# Side-chain replacements in a nanobody against ThiS

The target is the thiamine biosynthesis protein ThiS from Saprospira grandis.

Target sequence: MLQDSHTYAIKEPPKLLSSMPNAIQIFLNGQAMSCPQNYSLFQLLQQLKKENEGGLALALNQEVIPKALWANTFLKNQDQVLLITATQGG

Starting nanobody, numbered sequentially along the chain: DVQLVESGGGLVQAGGSLGLSCAASGTTSSDNAMGWYRQAPGKQREMVATSINIDTTYYADSAKGRFTISRDNAKNTVYLQMNSLKPEDTAVYYCNYLPRVGPDDWRLYWGQGTQVTVSS

In silico complex, binder last:
Amino acid sequence: MLQDSHTYAIKEPPKLLSSMPNAIQIFLNGQAMSCPQNYSLFQLLQQLKKENEGGLALALNQEVIPKALWANTFLKNQDQVLLITATQGG
Amino acid sequence: DVQLVESGGGLVQAGGSLGLSCAASGTTSSDNAMGWYRQAPGKQREMVATSINIDTTYYADSAKGRFTISRDNAKNTVYLQMNSLKPEDTAVYYCNYLPRVGPDDWRLYWGQGTQVTVSS
């Protein structure tokens, strides 16, 4: 699971992705999830409450996508997304 | 510059086991991910397992319960232990290394791949 923290200020997230007629399946860190057709990487981060977090990497289908392109990079059915955070521990 | 050296592939009978290793050398980073991907003929390359820093791992559903990723951070080396192998696991296995090289800047390096063939 990528949800390490879910303290949010809380609007209920859209829980109904499975009810959307055009939902696609993607893989986030190897785990299948549904999202709307043509969702951007930035919108995915918003759903995960990570859009303002620094030190993130996103790779889409094994290609790192620079932060400047996240809002204009769109997901397709069966896309593989790797989300990496620079956590402490290092 | 980073180089990845993979080893451990080969031919094994169904039900058998193999261990893969991949060492990263050159310019390295303490914030990094290392992982294993595979590509079977006619299919897209897919994640098998990823280790992020020291304490976070992810597995594809097809690998969970049979494969174990581990790493030796002092050597920048990642391992994949594969047990209960099936013919469907036949693929070229690639390691990758994603070091953080700046605050929002990550690089991605790939090995050349090692063939795993599982015969029935």

All structures and binding outcomes here are computed predictions, not measurements.

## Round 1: R100V

The starting nanobody is the reference, the best design so far, against which a replacement is judged. Its Arg100, in the CDR3 loop, rests against Ala86 of the target. With valine there, predicted affinity decreases sharply. The model cannot place the variant with confidence, which suggests that a short, branched hydrocarbon is a poor substitute for arginine's long, polar side chain.

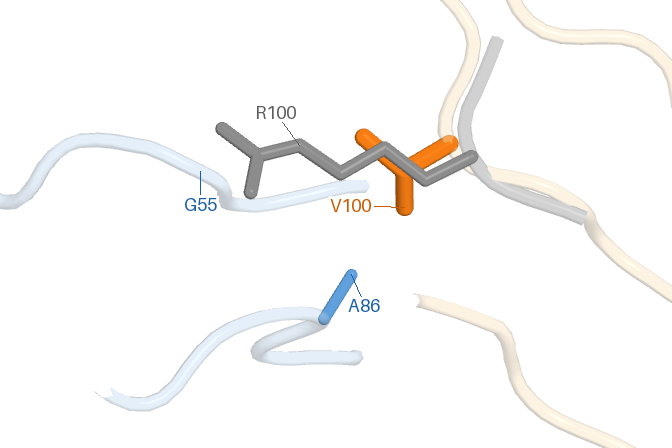
R100V near target Gly55 and Ala86, with the old side chain in gray, the new one in orange and target residues in blue. Dashes in these pictures mark polar contacts in a single prediction; the text counts only contacts that most of the models share.

## Round 2: D31G

Asp31, in CDR1 of the binder, also lies against target Ala86. The glycine variant is much less likely to bind, by the model. Gly31 makes no lasting contact, binder Tyr37 leaves target Gln62, and the salt bridge from binder Asp104 to target Lys67 disappears. Removing the side chain may loosen the loop enough to disturb distant contacts.

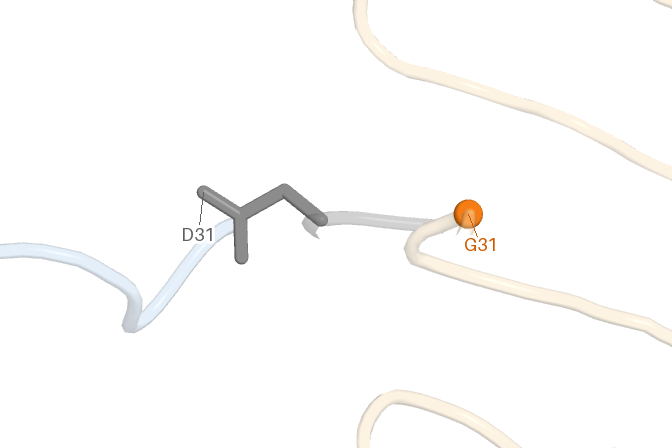
D31G, with the old binder laid onto the new pose and no target residue close enough to draw.

## Round 3: D31R

The same aspartate beside target Ala86 now becomes arginine, and predicted affinity decreases. Arg31 hydrogen-bonds to the backbone of target Thr85, and binder Trp106 to that of Gly55. The backbone hydrogen bond involving binder Arg45 switches from target Gln80 to Gln62. Meanwhile, binder Asn53 loses its bond to target Thr87, and Arg100 leaves Ala86. The long, positive side chain seems to displace more than it adds, so new hydrogen bonds alone do not signal progress.

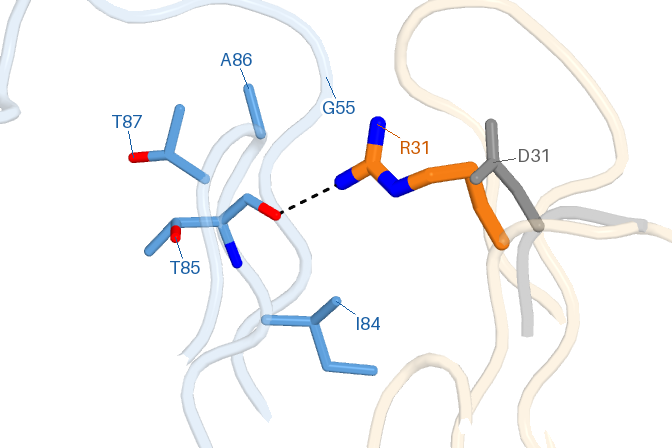
D31R with target Gly55, Ile84, Thr85, Ala86 and Thr87.

## Round 4: W106F

Binder Trp106, in CDR3, covers a hydrophobic patch formed by target Leu56, Ala57, Ile84 and Ala86. Phenylalanine brings a large decrease in predicted affinity, and no reliable binding arrangement emerges. Aromatic character is evidently not enough: the smaller ring probably covers less of the patch, and it lacks tryptophan's hydrogen-bonding NH.

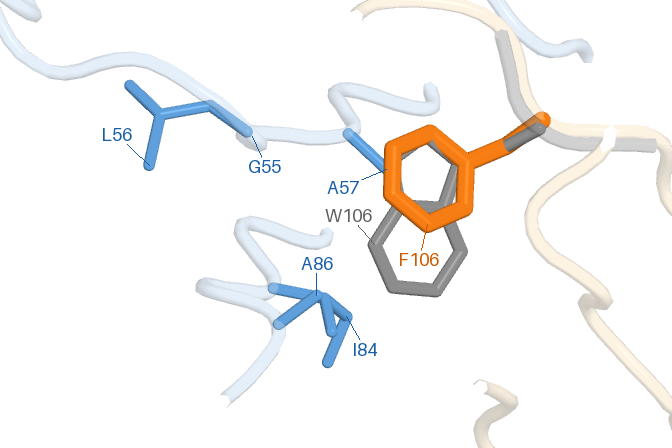
W106F with target Gly55, Leu56, Ala57, Ile84 and Ala86.

## Round 5: Y58R

Tyr58, in the binder's CDR2, leans on Asn29 in a target loop. By the model, arginine here makes the nanobody far less likely to bind. Its position on the target becomes uncertain, perhaps because a flexible, charged chain cannot supply the flat surface of the tyrosine ring.

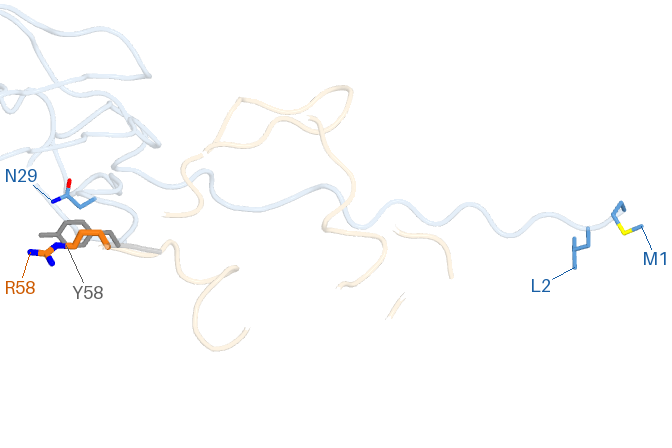
Y58R with target Met1, Leu2 and Asn29.

## Round 6: R100K

Lysine replaces binder Arg100, next to target Ala86, and retains its positive charge. Predicted affinity decreases steeply. Lys100 still touches Ala86 and binder Met47 gains contact with target Gly30, but the hydrogen bonds from binder Arg45 to target Gln80 and binder Asn53 to target Thr87 are lost. Since lysine and valine both fare badly, arginine's reach or its flat guanidinium group may matter beyond charge alone.

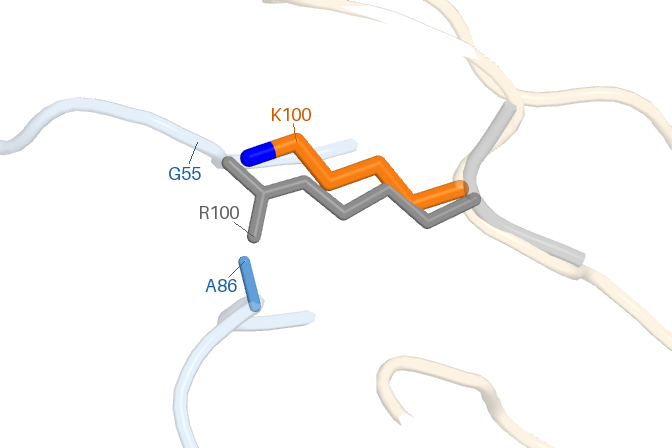
R100K beside target Gly55 and Ala86.

## Round 7: D104Q

Binder Asp104, in CDR3, hydrogen-bonds to the backbone of target Gly55 and forms a salt bridge with the helical residue Lys67. The model rates the glutamine variant much less likely to bind and finds no dependable placement for it. Glutamine is longer and neutral, so the loss of the charge pair is a plausible cause.

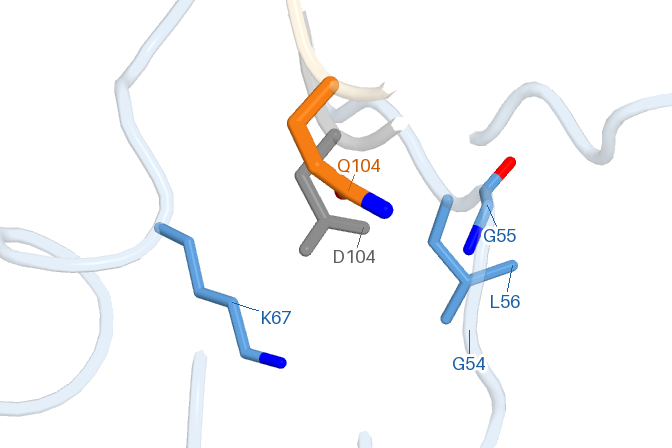
D104Q with target Gly54, Gly55, Leu56 and Lys67.

## Round 8: P103R

Pro103, in the binder's CDR3, only grazes target Gly55. Replacing it with arginine decreases predicted affinity. Arg103 is just as marginal a contact, while binder Gln44 gains a hydrogen bond to target Asn61 and binder Arg45 settles against Gln62. These contacts do not explain the decrease, though added bulk or positive charge may be unwelcome in this loop.

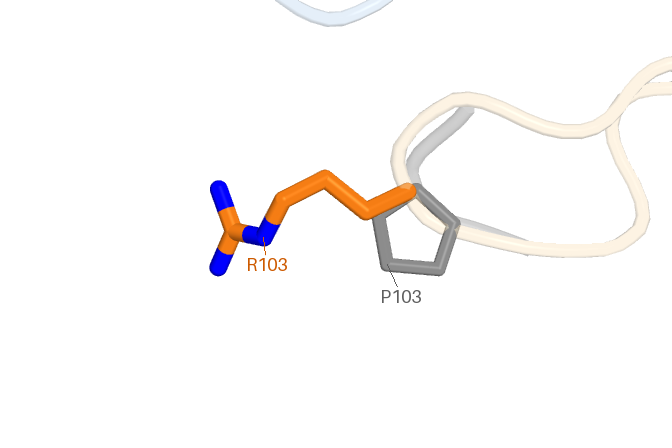
P103R, with no target residue near enough to show.

## Round 9: L108M

Leu108, late in the binder's CDR3, sits against target Gln62 and Val64. With methionine, the nanobody is more likely to bind, by the model, and L108M becomes the reference. Met108 touches the same residues. Its unbranched, flexible side chain may follow their surface more closely while keeping the contact hydrophobic.

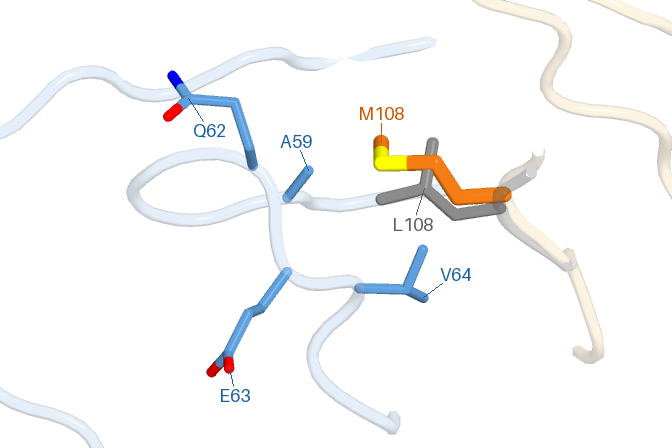
L108M with target Ala59, Gln62, Glu63 and Val64.

## Round 10: I54E

In this reference, binder Ile54 of CDR2 has no consistent partner on the target. Glutamate leaves predicted affinity essentially unchanged and is not kept. Glu54 finds no partner either, so the position probably faces solvent, where a charge is easily accommodated.

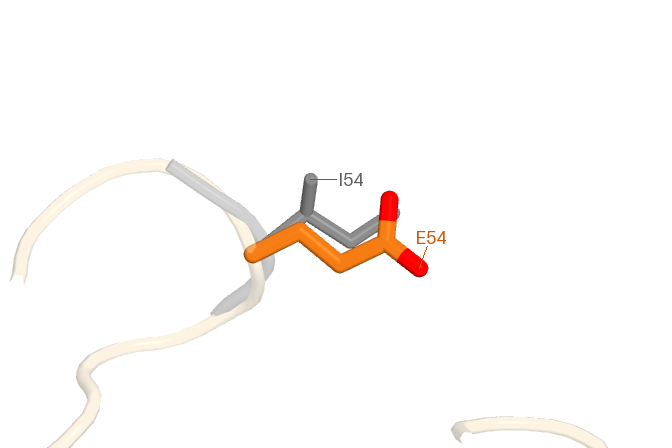
I54E, with no target residue in drawing range.

## Round 11: R100E

Glutamate reverses the charge of binder Arg100, which still adjoins target Ala86. The variant is far less likely to bind, by the model, and cannot be positioned reliably. Hydrophobic, positive and negative substitutes have all fared poorly, pointing to something specific to arginine, possibly support for the CDR3 loop. Its modest contact with Ala86 hardly accounts for such sensitivity.

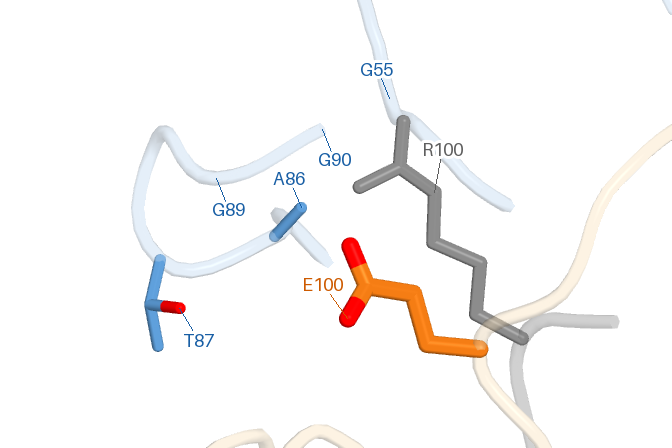
The R100E variant laid onto the earlier design's pose, with target Gly55, Ala86, Thr87, Gly89 and Gly90.

## Round 12: D104Y

Tyrosine takes the place of binder Asp104, the salt-bridge partner of target Lys67. Predicted affinity decreases. The nanobody moves on the target, Tyr104 holds no persistent contact, and binder Trp106 loses a hydrogen bond that it makes to the backbone of target Leu56 in the reference. As with glutamine, removing the negative charge appears to release an anchor for the loop.

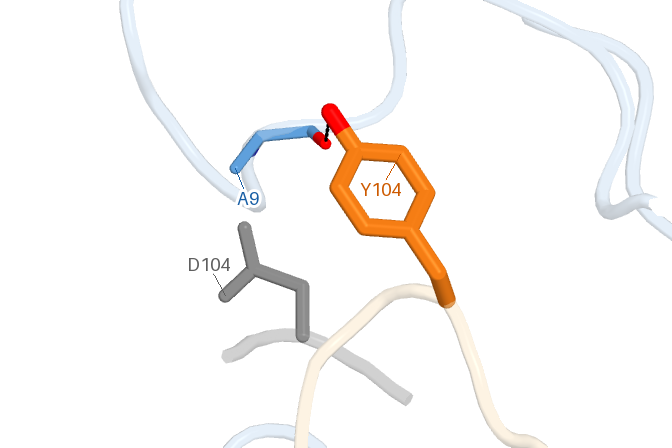
D104Y near target Ala9, with the old binder laid onto the new pose.

## Round 13: V101T

Binder Val101 lies in CDR3 without regularly touching the target. The threonine variant is about as likely to bind, by the model, so the reference stays. Thr101 also remains clear of the target, and swapping a methyl for a hydroxyl within a similar shape presumably disturbs little.

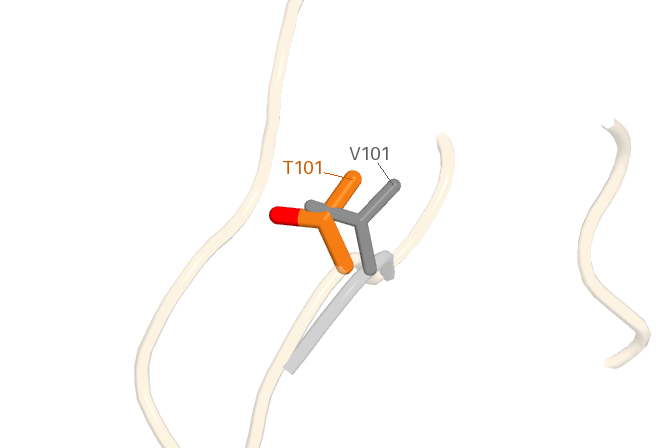
V101T, with no target residue close enough to include.

## Round 14: T28I

Thr28, in the binder's CDR1, makes no sustained contact with the target. Isoleucine increases predicted affinity, and the reference becomes T28I/L108M. Ile28 does not engage the target either, so contacts leave the gain unexplained. An indirect effect on the shape of CDR1 is one possibility.

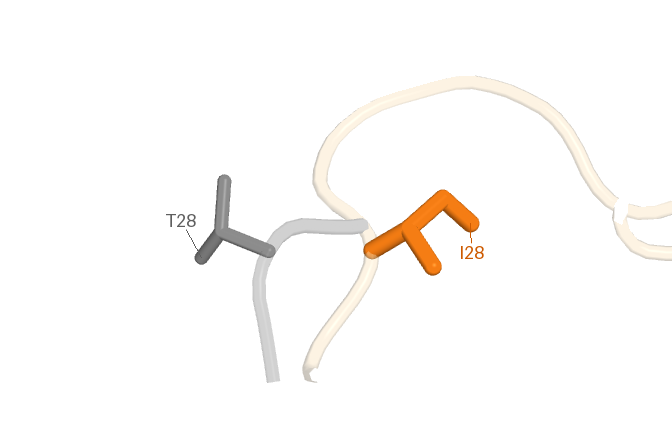
T28I, with no target residue nearby to draw.

## Round 15: I52T

Binder Ile52, in CDR2, presses against Ile84 on a target strand. Threonine makes the design more likely to bind, by the model, and T28I/I52T/L108M takes over as the reference. Thr52 keeps the Ile84 contact, and binder Tyr58 now reaches Ile84 too. The smaller side chain, still branched near the backbone, may leave room for the ring to approach.

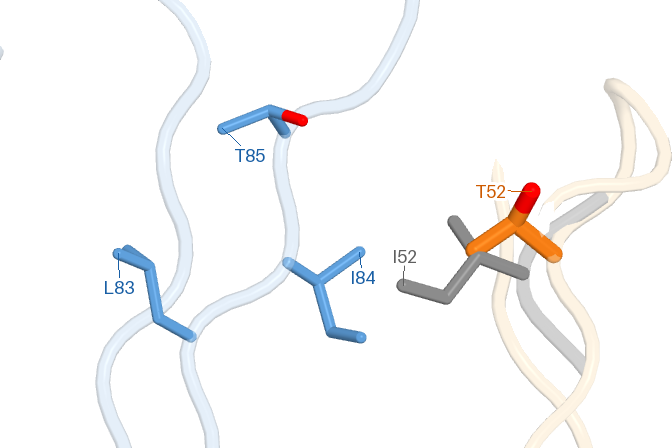
I52T with target Leu83, Ile84 and Thr85.

## Round 16: I54E

This replacement returns in a new setting, since binder Ile54 now rests on target Thr87. Predicted affinity holds roughly steady, and the reference is retained. Glu54 only brushes Thr87, which suggests that this peripheral contact contributes little.

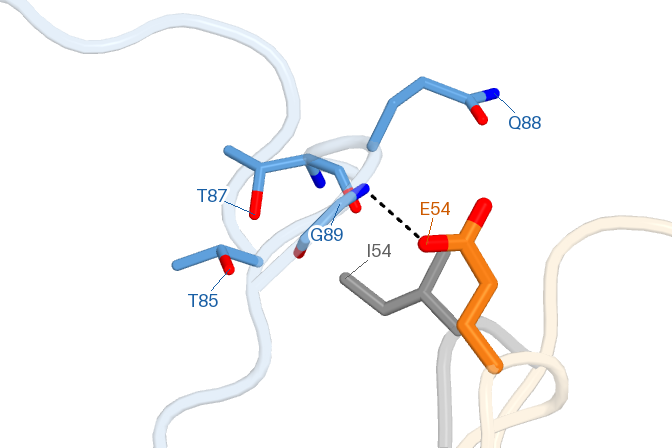
I54E with target Thr85, Thr87, Gln88 and Gly89.

## Round 17: P103D

Binder Pro103, still at the fringe of target Gly55, becomes aspartate. The model finds the variant about equally likely to bind, and it is not carried forward. Asp103 scarcely meets Gly55 either. Proline's ring thus seems dispensable, and the earlier decrease with arginine more likely reflects that residue's size or charge.

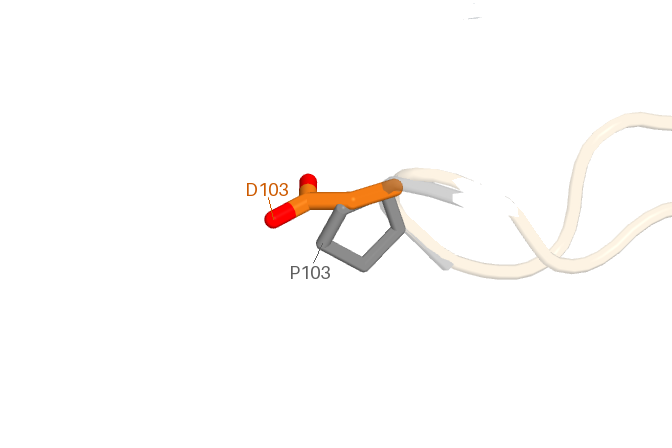
P103D, with no target residue close enough to appear.

## The resulting design

The best design is T28I/I52T/L108M. It has a confidently modelled interface and is far more likely to bind than the starting nanobody, by the model.

Final sequence: DVQLVESGGGLVQAGGSLGLSCAASGTISSDNAMGWYRQAPGKQREMVATSTNIDTTYYADSAKGRFTISRDNAKNTVYLQMNSLKPEDTAVYYCNYLPRVGPDDWRMYWGQGTQVTVSS

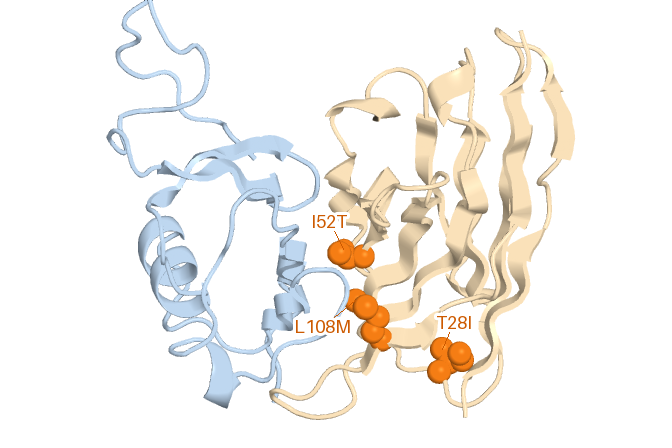
The whole final complex, with the target in pale blue, the binder in pale orange and the side chains that differ from the start as orange spheres.

## What this target wants from a binder

The predictions favor close coverage of the hydrophobic surface around target Ile84. Binder Trp106 is central, spanning Leu56, Ala57, Ile84 and Ala86 while hydrogen-bonding to the Leu56 backbone. Binder Ala33, Thr52, Tyr58 and Leu98 also meet Ile84, with the smaller threonine preferred to isoleucine at 52. Nearby, target Gln62 and Val64 favor flexible, hydrophobic methionine over leucine at binder position 108. Framework residues Tyr37, Arg45 and Trp110 also contact Gln62, though they were never varied.

Around this core, the model favors short, acidic side chains at binder positions 104 and 31: Asp104 pairs with target Lys67, and Asp31 hydrogen-bonds to target Thr87 in the final design. It also prefers Arg100 and Ile28, although neither is among that design's steady contacts.

The predictions argue against shrinking Trp106, neutralizing Asp104, replacing Arg100 even with lysine, putting glycine at 31, or introducing arginine at 31, 58 or 103. Glutamate at 54, threonine at 101 and aspartate at 103 are tolerated, but bring no clear gain in predicted affinity.